The target is an HTH GntR-type domain-containing protein from Actinocatenispora sera, and the sequence shown may be just one domain of it. The site consists of short strands and neighboring loops, where hydrophobic side chains lie among basic ones. The binder is a nanobody, and numbering runs sequentially along each chain. All structures and binding effects here are computed, and none has been tested experimentally.

Target sequence: MNPDVPLYAWEQIRELIRGRVDDGTYQGKLPAEVDLAAELGVARGTVRHALTDLVAAGVLVSVRGLGYFVARNRP

Starting nanobody: QVQLVESGGGLVQAGGSLRLSCAASGSIFGFEQMGWYRQAPGKQREVVATSFLDGSTEYADSVKGRFTISRDNDKNTVDLQMNNLKPEDTADYYCRAVHVDEGGDADIYWGQGTQVTVSS

Backbone model:
């Protein structure tokens, strides 16, 4: 948790995932929601909320049947 | 050189109908997802409807029962039939297509948008 700003758990997870996208840790398909929840020690709903917000922000794209991907916006 | 081109926007009275069309040109591949988004002045862009490769569809709650998305995979086109239009449907409407390439990257294509204005 960032001590300078009170953040909900899902917001902290969102910023962690965004950071991994920004630094290239995630370049294509992300780990499954359940695997991220296990890795990060949080509820699946917390991970889903973070991923959904990143999709809304255009950072990720959800592809039905395949999972979440780093969004590569074409010109 | 994929380009998405929307058409069908315009001015319509509340309760009226419009049909939006979007054609993807320059593509030799199909799209995992094609859909419509909208953005009203001062608001964030939001999803309106999505058509998936398996033929299933999803709609924003605000448009369920009024809007119908349809897709022609042979032509790489996606249409949005908008019935019983309301002033709150006024927005720029954007076509969006998603392709997952052989390398596992998700490419997103956007159209330029078409304006829909619903007068009361």
């Amino acid at each position: 948790m960032n001590p300078d700003v009170p953040l909900y758990a899902w917001e902290q997870i969102r910023e962690l995932i965004r950071g991994r996208v920004d630094d290239g840790t995630y370049q294509g398909k992300l780990p499954a929601e359940v695997d991220l929840a296990a890795e990060l020690g949080v509820a699946r709903g917390t991970v889903r909320h973070a991923l959904t917000d990143l999709v809304a922000a255009g950072v990720l794209v959800s592809v039905r049947g395949l999972g979440y991907f780093v969004a590569r916006n074409r010109p | 050189q994929v380009q998405l081109v929307e058409s069908g926007g315009g001015l319509v009275q509340a309760g009226g109908s419009l049909r939006l069309s979007c054609a993807a040109s320059g593509s030799i591949f199909g799209f995992e997802q094609m859909g419509w988004y909208r953005q009203a002045p001062g608001k964030q862009r939001e999803v309106v409807a999505t058509s998936f490769l398996d033929g299933s569809t999803e709609y924003a709650d605000s448009v369920k029962g009024r809007f119908t998305i349809s897709r022609d995979n042979d032509k790489n086109t996606v249409d949005l039939q908008m019935n019983n239009l309301k002033p709150e449907d006024t927005a720029d409407y954007y076509c969006r297509a998603v392709h997952v390439d052989e390398g596992g990257d998700a490419d997103i294509y956007w159209g330029q948008g078409t304006q829909v204005t619903v007068s009361s």

At the outset, the binder's CDR1 and CDR2 meet target residues Ser62 to Arg64, while CDR3 covers Val61, Val63, Leu66, Phe69, Ala71, Arg72 and Arg74.

## Candidate 1: positions 104 and 108

The first candidate is p.Gly104Asp + p.Ile108Val, both in CDR3. Gly104 only grazes the target, while Ile108 rests on target Val61 and Ala71 and forms backbone hydrogen bonds with Arg72 and Arg74.

Bearing these swaps, the binder is predicted to bind more strongly and becomes the running best. Asp104 lies against target Lys29 and Phe69, and Val108 keeps the old contacts and adds Asn73, although binder Asp101 loses its salt bridge to Arg72. The added packing may help, but neither swap can be credited alone.

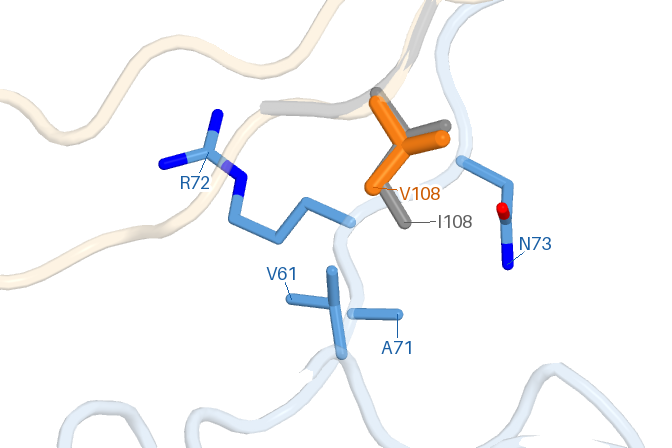
The p.Ile108Val swap beside target Val61, Ala71, Arg72 and Asn73, with the old side chain gray, the new one orange and target residues blue. These views use one predicted model apiece and draw its polar contacts as dashes; the text goes by what most predictions agree on, which may be fewer bonds.

## Candidate 2: position 109

The swap p.Tyr109Arg replaces a CDR3 ring that leans on target Arg74.

Compared with the running best, it shows a large predicted loss of affinity. Arg109 still touches Arg74, probably with repulsion between their positive charges, and binder Asp107 loses its salt bridge to Arg72.

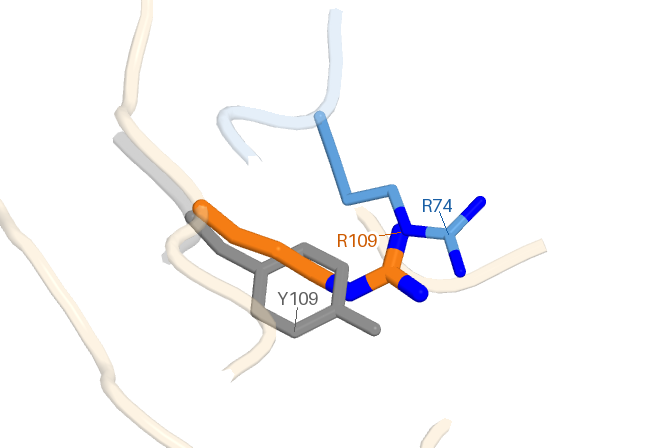
The p.Tyr109Arg swap with target Arg74.

## Candidate 3: position 106

In p.Ala106Ser, the original alanine sits against target Phe69 and shares a backbone hydrogen bond with Arg72.

For predicted binding, this is a large step backward. Ser106 keeps both contacts, so they do not explain the result. A hydroxyl may be costly to bury beside the phenyl ring.

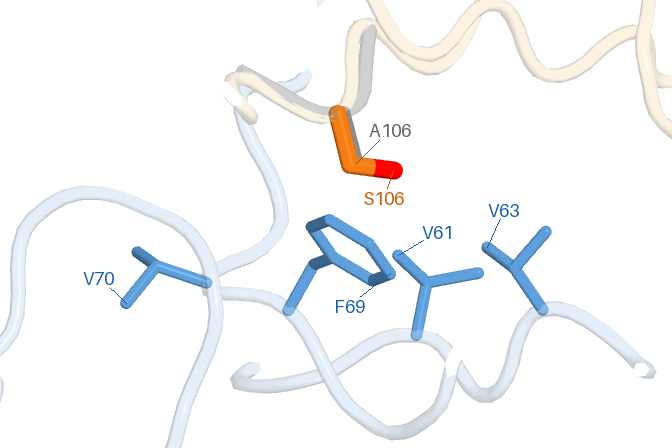
The p.Ala106Ser swap with target Val61, Val63, Phe69 and Val70.

## Candidate 4: positions 100 and 104

Next is p.Val100Ile + p.Asp104Glu. Val100 nestles among target Val63, Leu66 and Phe69, and Asp104 touches Lys29 and Phe69.

I'd call the pair about neutral for predicted binding, and it is not kept. Ile100 loses Leu66, while Glu104 trades packing for a backbone hydrogen bond with Lys29. The extra length seems to offer no net benefit.

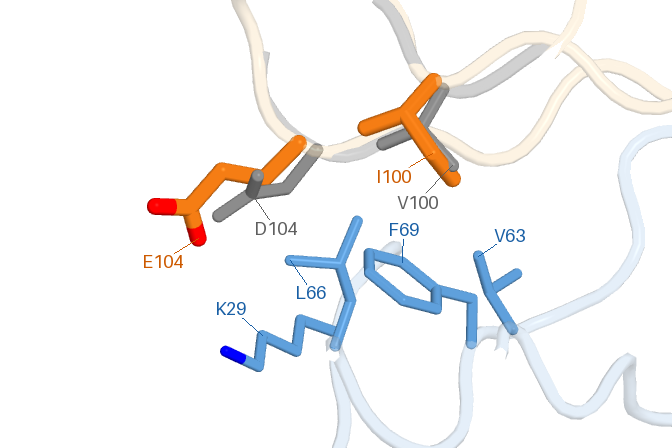
The p.Val100Ile + p.Asp104Glu swaps with target Lys29, Val63, Leu66 and Phe69.

## Candidate 5: position 109

With p.Tyr109Leu, an aliphatic side chain replaces the ring on target Arg74.

Next to the running best, this variant is expected to bind worse. Leu109 still meets Arg74, while binder Gln33 slips off Val63. Leucine probably cannot match an aromatic face as a partner for arginine's flat, charged group.

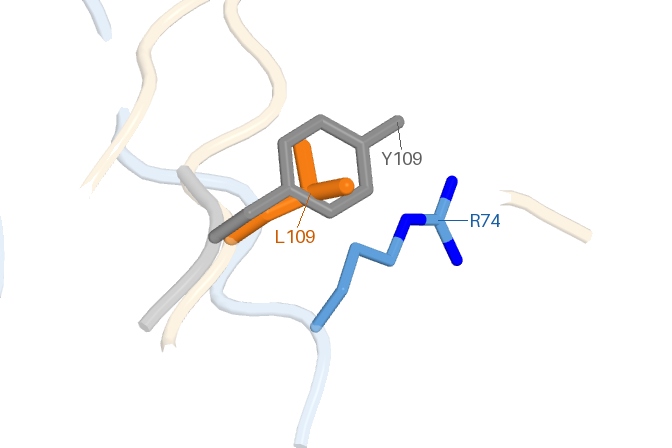
The p.Tyr109Leu swap with target Arg74.

## Candidate 6: position 105

The swap p.Asp105Tyr removes a CDR3 acid that lies against target Arg72 and forms a salt bridge with it.

Bearing it, the binder is predicted to bind more strongly, and this becomes the running best. Tyr105 retains contact with Arg72 and extends to target Gln27 and Gly28, while binder Asp101 regains its bridge to Arg72. The ring likely adds surface while another acid serves the arginine.

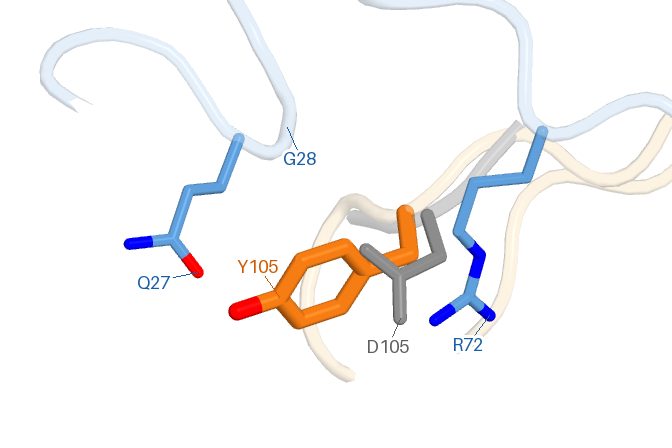
The p.Asp105Tyr swap with target Gln27, Gly28 and Arg72.

## Candidate 7: position 33

In CDR1, p.Gln33Asp changes a residue that touches target Val63 and hydrogen-bonds to the backbone of Ser62 and Arg64.

The model shows essentially no change in affinity, and the running best stands. The shorter Asp33 hardly reaches these residues, so the glutamine's contacts may be worth less than they appear.

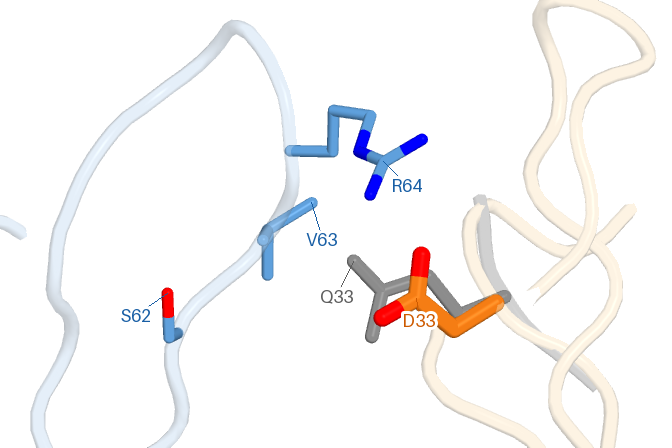
The p.Gln33Asp swap with target Ser62, Val63 and Arg64.

## Candidate 8: positions 105 and 109

The pair p.Tyr105Thr + p.Tyr109Asp replaces two rings, one spanning target Gln27, Gly28 and Arg72, the other on Arg74.

In predicted binding, it falls far behind the running best. Thr105 reaches only Arg72, Asp109 touches Arg74 without a salt bridge, and binder Gln33 leaves Val63. Lost aromatic surface is a plausible cause.

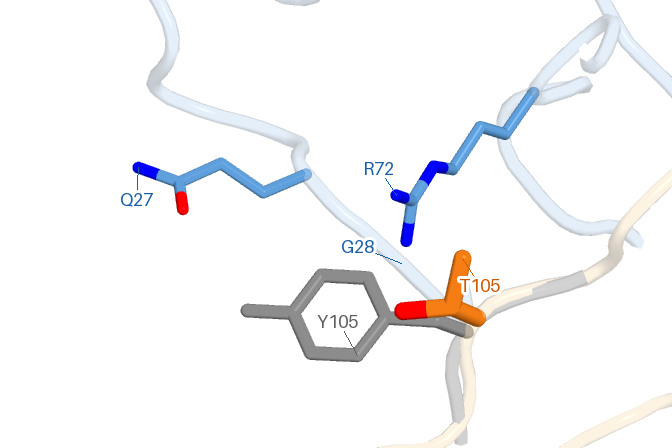
The p.Tyr105Thr swap with target Gln27, Gly28 and Arg72.

## Candidate 9: positions 104 and 105

Here the swaps are p.Asp104Ile + p.Tyr105His. In the running best, Asp104 both touches target Lys29 and shares a backbone hydrogen bond with it, while Tyr105 covers Gln27, Gly28 and Arg72.

I'd call this roughly a draw in predicted binding, and neither swap carries forward. Ile104 keeps the backbone bond. His105 lies on Arg72 and hydrogen-bonds to the Gln27 backbone, so a smaller ring may suffice.

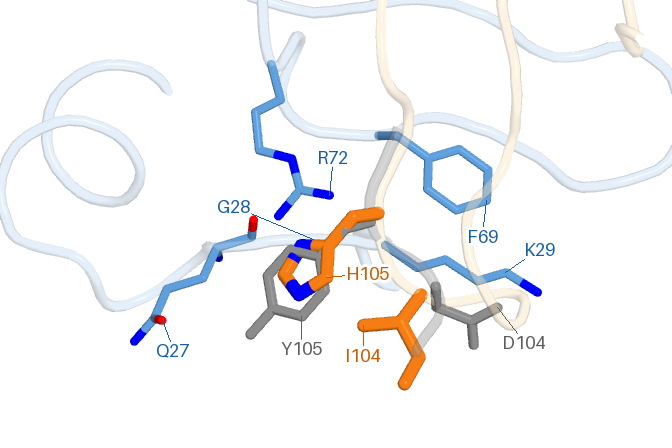
The p.Asp104Ile + p.Tyr105His swaps with target Gln27, Gly28, Lys29, Phe69 and Arg72.

## Candidate 10: positions 105 and 106

The candidate p.Tyr105Leu + p.Ala106Ile alters the ring over target Gln27, Gly28 and Arg72 and the methyl group against Phe69.

This variant is modeled to bind far worse than the running best. Leu105 retains only Arg72. Ile106 adds Val61, but binder Glu32 and Gln33 lose Val63, and Gln33 loses its bond to Arg64. Bulk at 106 may shift the binder, though the missing ring could also be responsible.

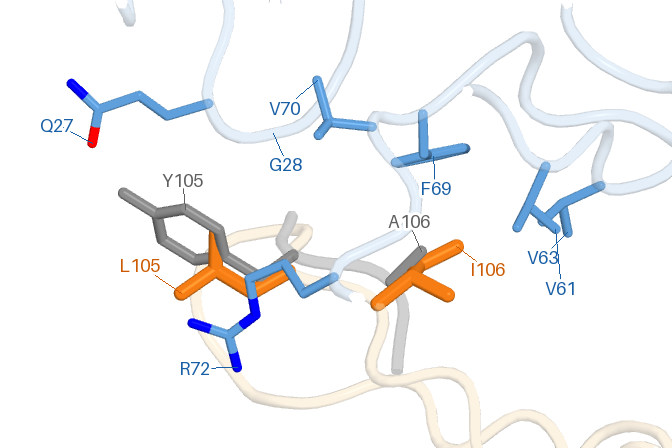
The p.Tyr105Leu + p.Ala106Ile swaps with target Gln27, Gly28, Val61, Phe69 and Arg72.

## Candidate 11: positions 56 and 109

In p.Ser56Tyr + p.Tyr109Asp, the CDR2 serine originally hydrogen-bonds to target Arg64, and the tyrosine rests on Arg74.

Bearing both, the binder is predicted to bind much less strongly. Tyr56 lies against Arg64, and binder Asp109 and Asp54 gain salt bridges to Arg74 and Arg64, respectively. However, binder Gln33 loses Val63 and its Arg64 bond, and Glu58 stops packing on Arg64. The new ion pairs apparently cannot offset what is lost.

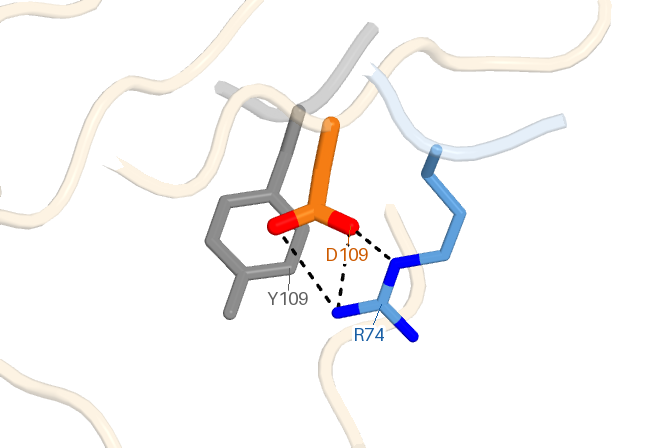
The p.Tyr109Asp swap with target Arg74.

## Candidate 12: positions 105 and 107

The pair p.Tyr105Asp + p.Asp107Gln removes the ring over target Gln27, Gly28 and Arg72, along with an acid bridging Arg72 and Arg74.

Against the running best, it shows a computed loss of affinity. Asp105 makes only glancing contact, Gln107 touches both arginines without salt bridges, and binder Asp101 loses its bridge too. Reduced packing and charge pairing may both contribute.

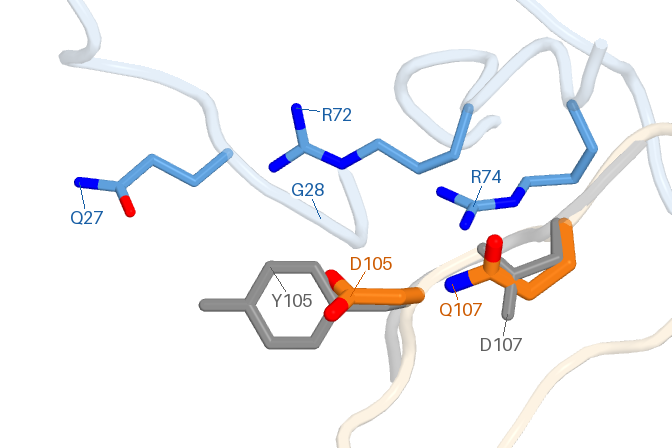
The p.Tyr105Asp + p.Asp107Gln swaps with target Gln27, Gly28, Arg72 and Arg74.

## Candidate 13: positions 96 and 107

Next comes p.Arg96Lys + p.Asp107Lys. Arg96, at the base of CDR3, just brushes target Val61, while Asp107 pairs with Arg72 and Arg74.

For predicted binding, this is a major setback. Lys96 remains peripheral, and Lys107 touches Arg74, but both bridges from 107 vanish, as does that from binder Asp101. Charge reversal beside two arginines is the likelier cause, though it is not tested alone.

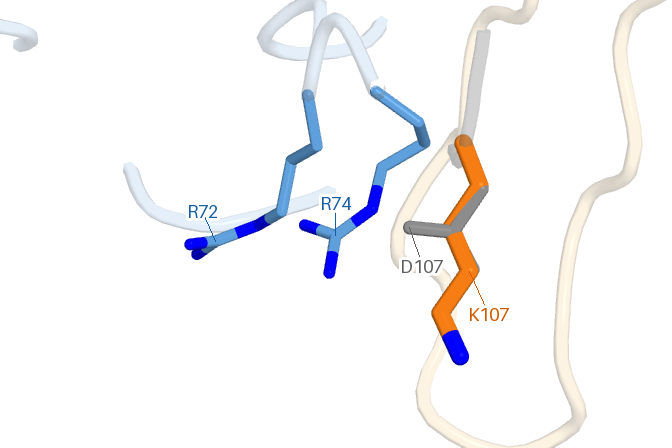
The p.Asp107Lys swap with target Arg72 and Arg74.

## Candidate 14: position 96

The swap p.Arg96Tyr changes only the arginine that skims target Val61.

I'd call it a loser for predicted binding. Tyr96 makes no stable target contact, while binder Gln33 and Glu58 lose their packing on Val63 and Arg64, respectively. The effect may be indirect, through the shape of the binder's loops.

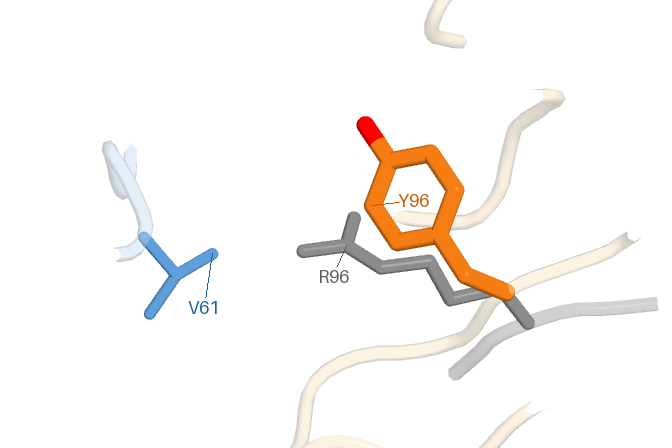
The p.Arg96Tyr swap with target Val61.

## Candidate 15: position 109

Now p.Tyr109Asp is tried alone, replacing the ring on target Arg74.

Next to the running best, it is expected to bind worse. Asp109 touches Arg74 without a salt bridge, binder Tyr105 gains a hydrogen bond to Gln27, and Gln33 loses Val63. Even an opposite charge seems a poor substitute for the ring. The larger predicted losses in candidates 8 and 11 suggest that their partner swaps add a cost.

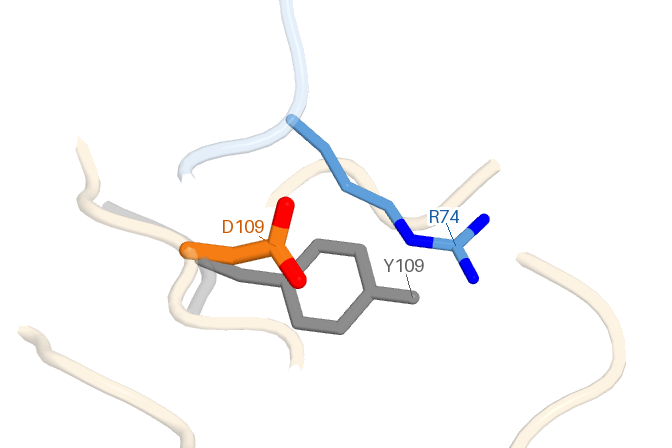
The p.Tyr109Asp swap with target Arg74.

## Candidate 16: positions 32 and 104

The pair p.Glu32Asn + p.Asp104Asn neutralizes two acids. Glu32, in CDR1, rests on target Val63, while Asp104 touches Lys29 and shares a backbone hydrogen bond with it.

Bearing these swaps, the binder is predicted to bind more strongly and becomes the running best. Asn32 keeps Val63, and Asn104 keeps only the backbone bond, so the contacts do not explain the gain. Neither acid formed a salt bridge with the target, and amides may be cheaper to shield from water.

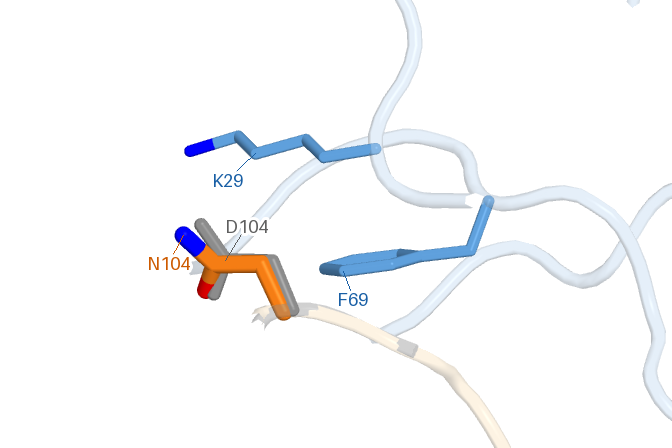
The p.Asp104Asn swap with target Lys29 and Phe69.

## What the target wants

The best design overall is candidate 16, predicted to bind far better than the start, with a confidently modeled interface. It carries p.Glu32Asn + p.Gly104Asn + p.Asp105Tyr + p.Ile108Val.

Final nanobody: QVQLVESGGGLVQAGGSLRLSCAASGSIFGFNQMGWYRQAPGKQREVVATSFLDGSTEYADSVKGRFTISRDNDKNTVDLQMNNLKPEDTADYYCRAVHVDEGNYADVYWGQGTQVTVSS

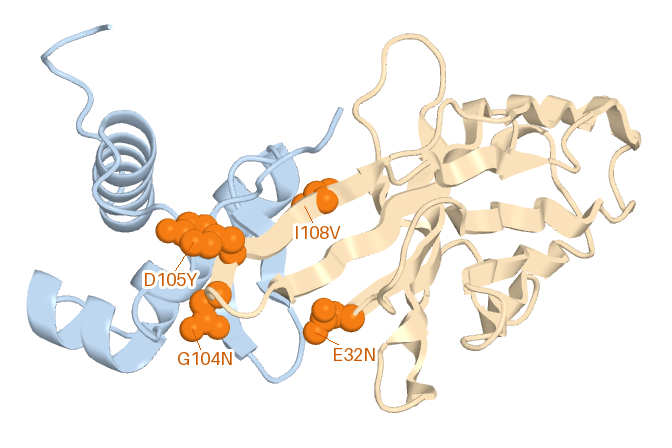
The final complex, with the target pale blue, the binder pale orange and side chains that differ from the start as orange spheres.

The predictions favor a CDR3 that covers the target's hydrophobic patch with compact side chains: Val98, Val100, Ala106 and Val108, the last two also bonding through their backbones. Target Arg72 and Arg74 are best served by both acids and rings, with binder Asp101 and Asp107 supplying salt bridges and Tyr105 and Tyr109 supplying flat surfaces. Binder Phe52, Ser56 and Glu58 hold target Arg64, while Asn32 and Gln33 meet Val63. Position 104 appears tolerant, perhaps because its bond to target Lys29 uses the backbone.

The predictions argue against positive charge at binder positions 107 and 109, giving up either ring for a nonaromatic residue, and tyrosine in place of Arg96. They also disfavor a hydroxyl at 106 and, less certainly, extra bulk there.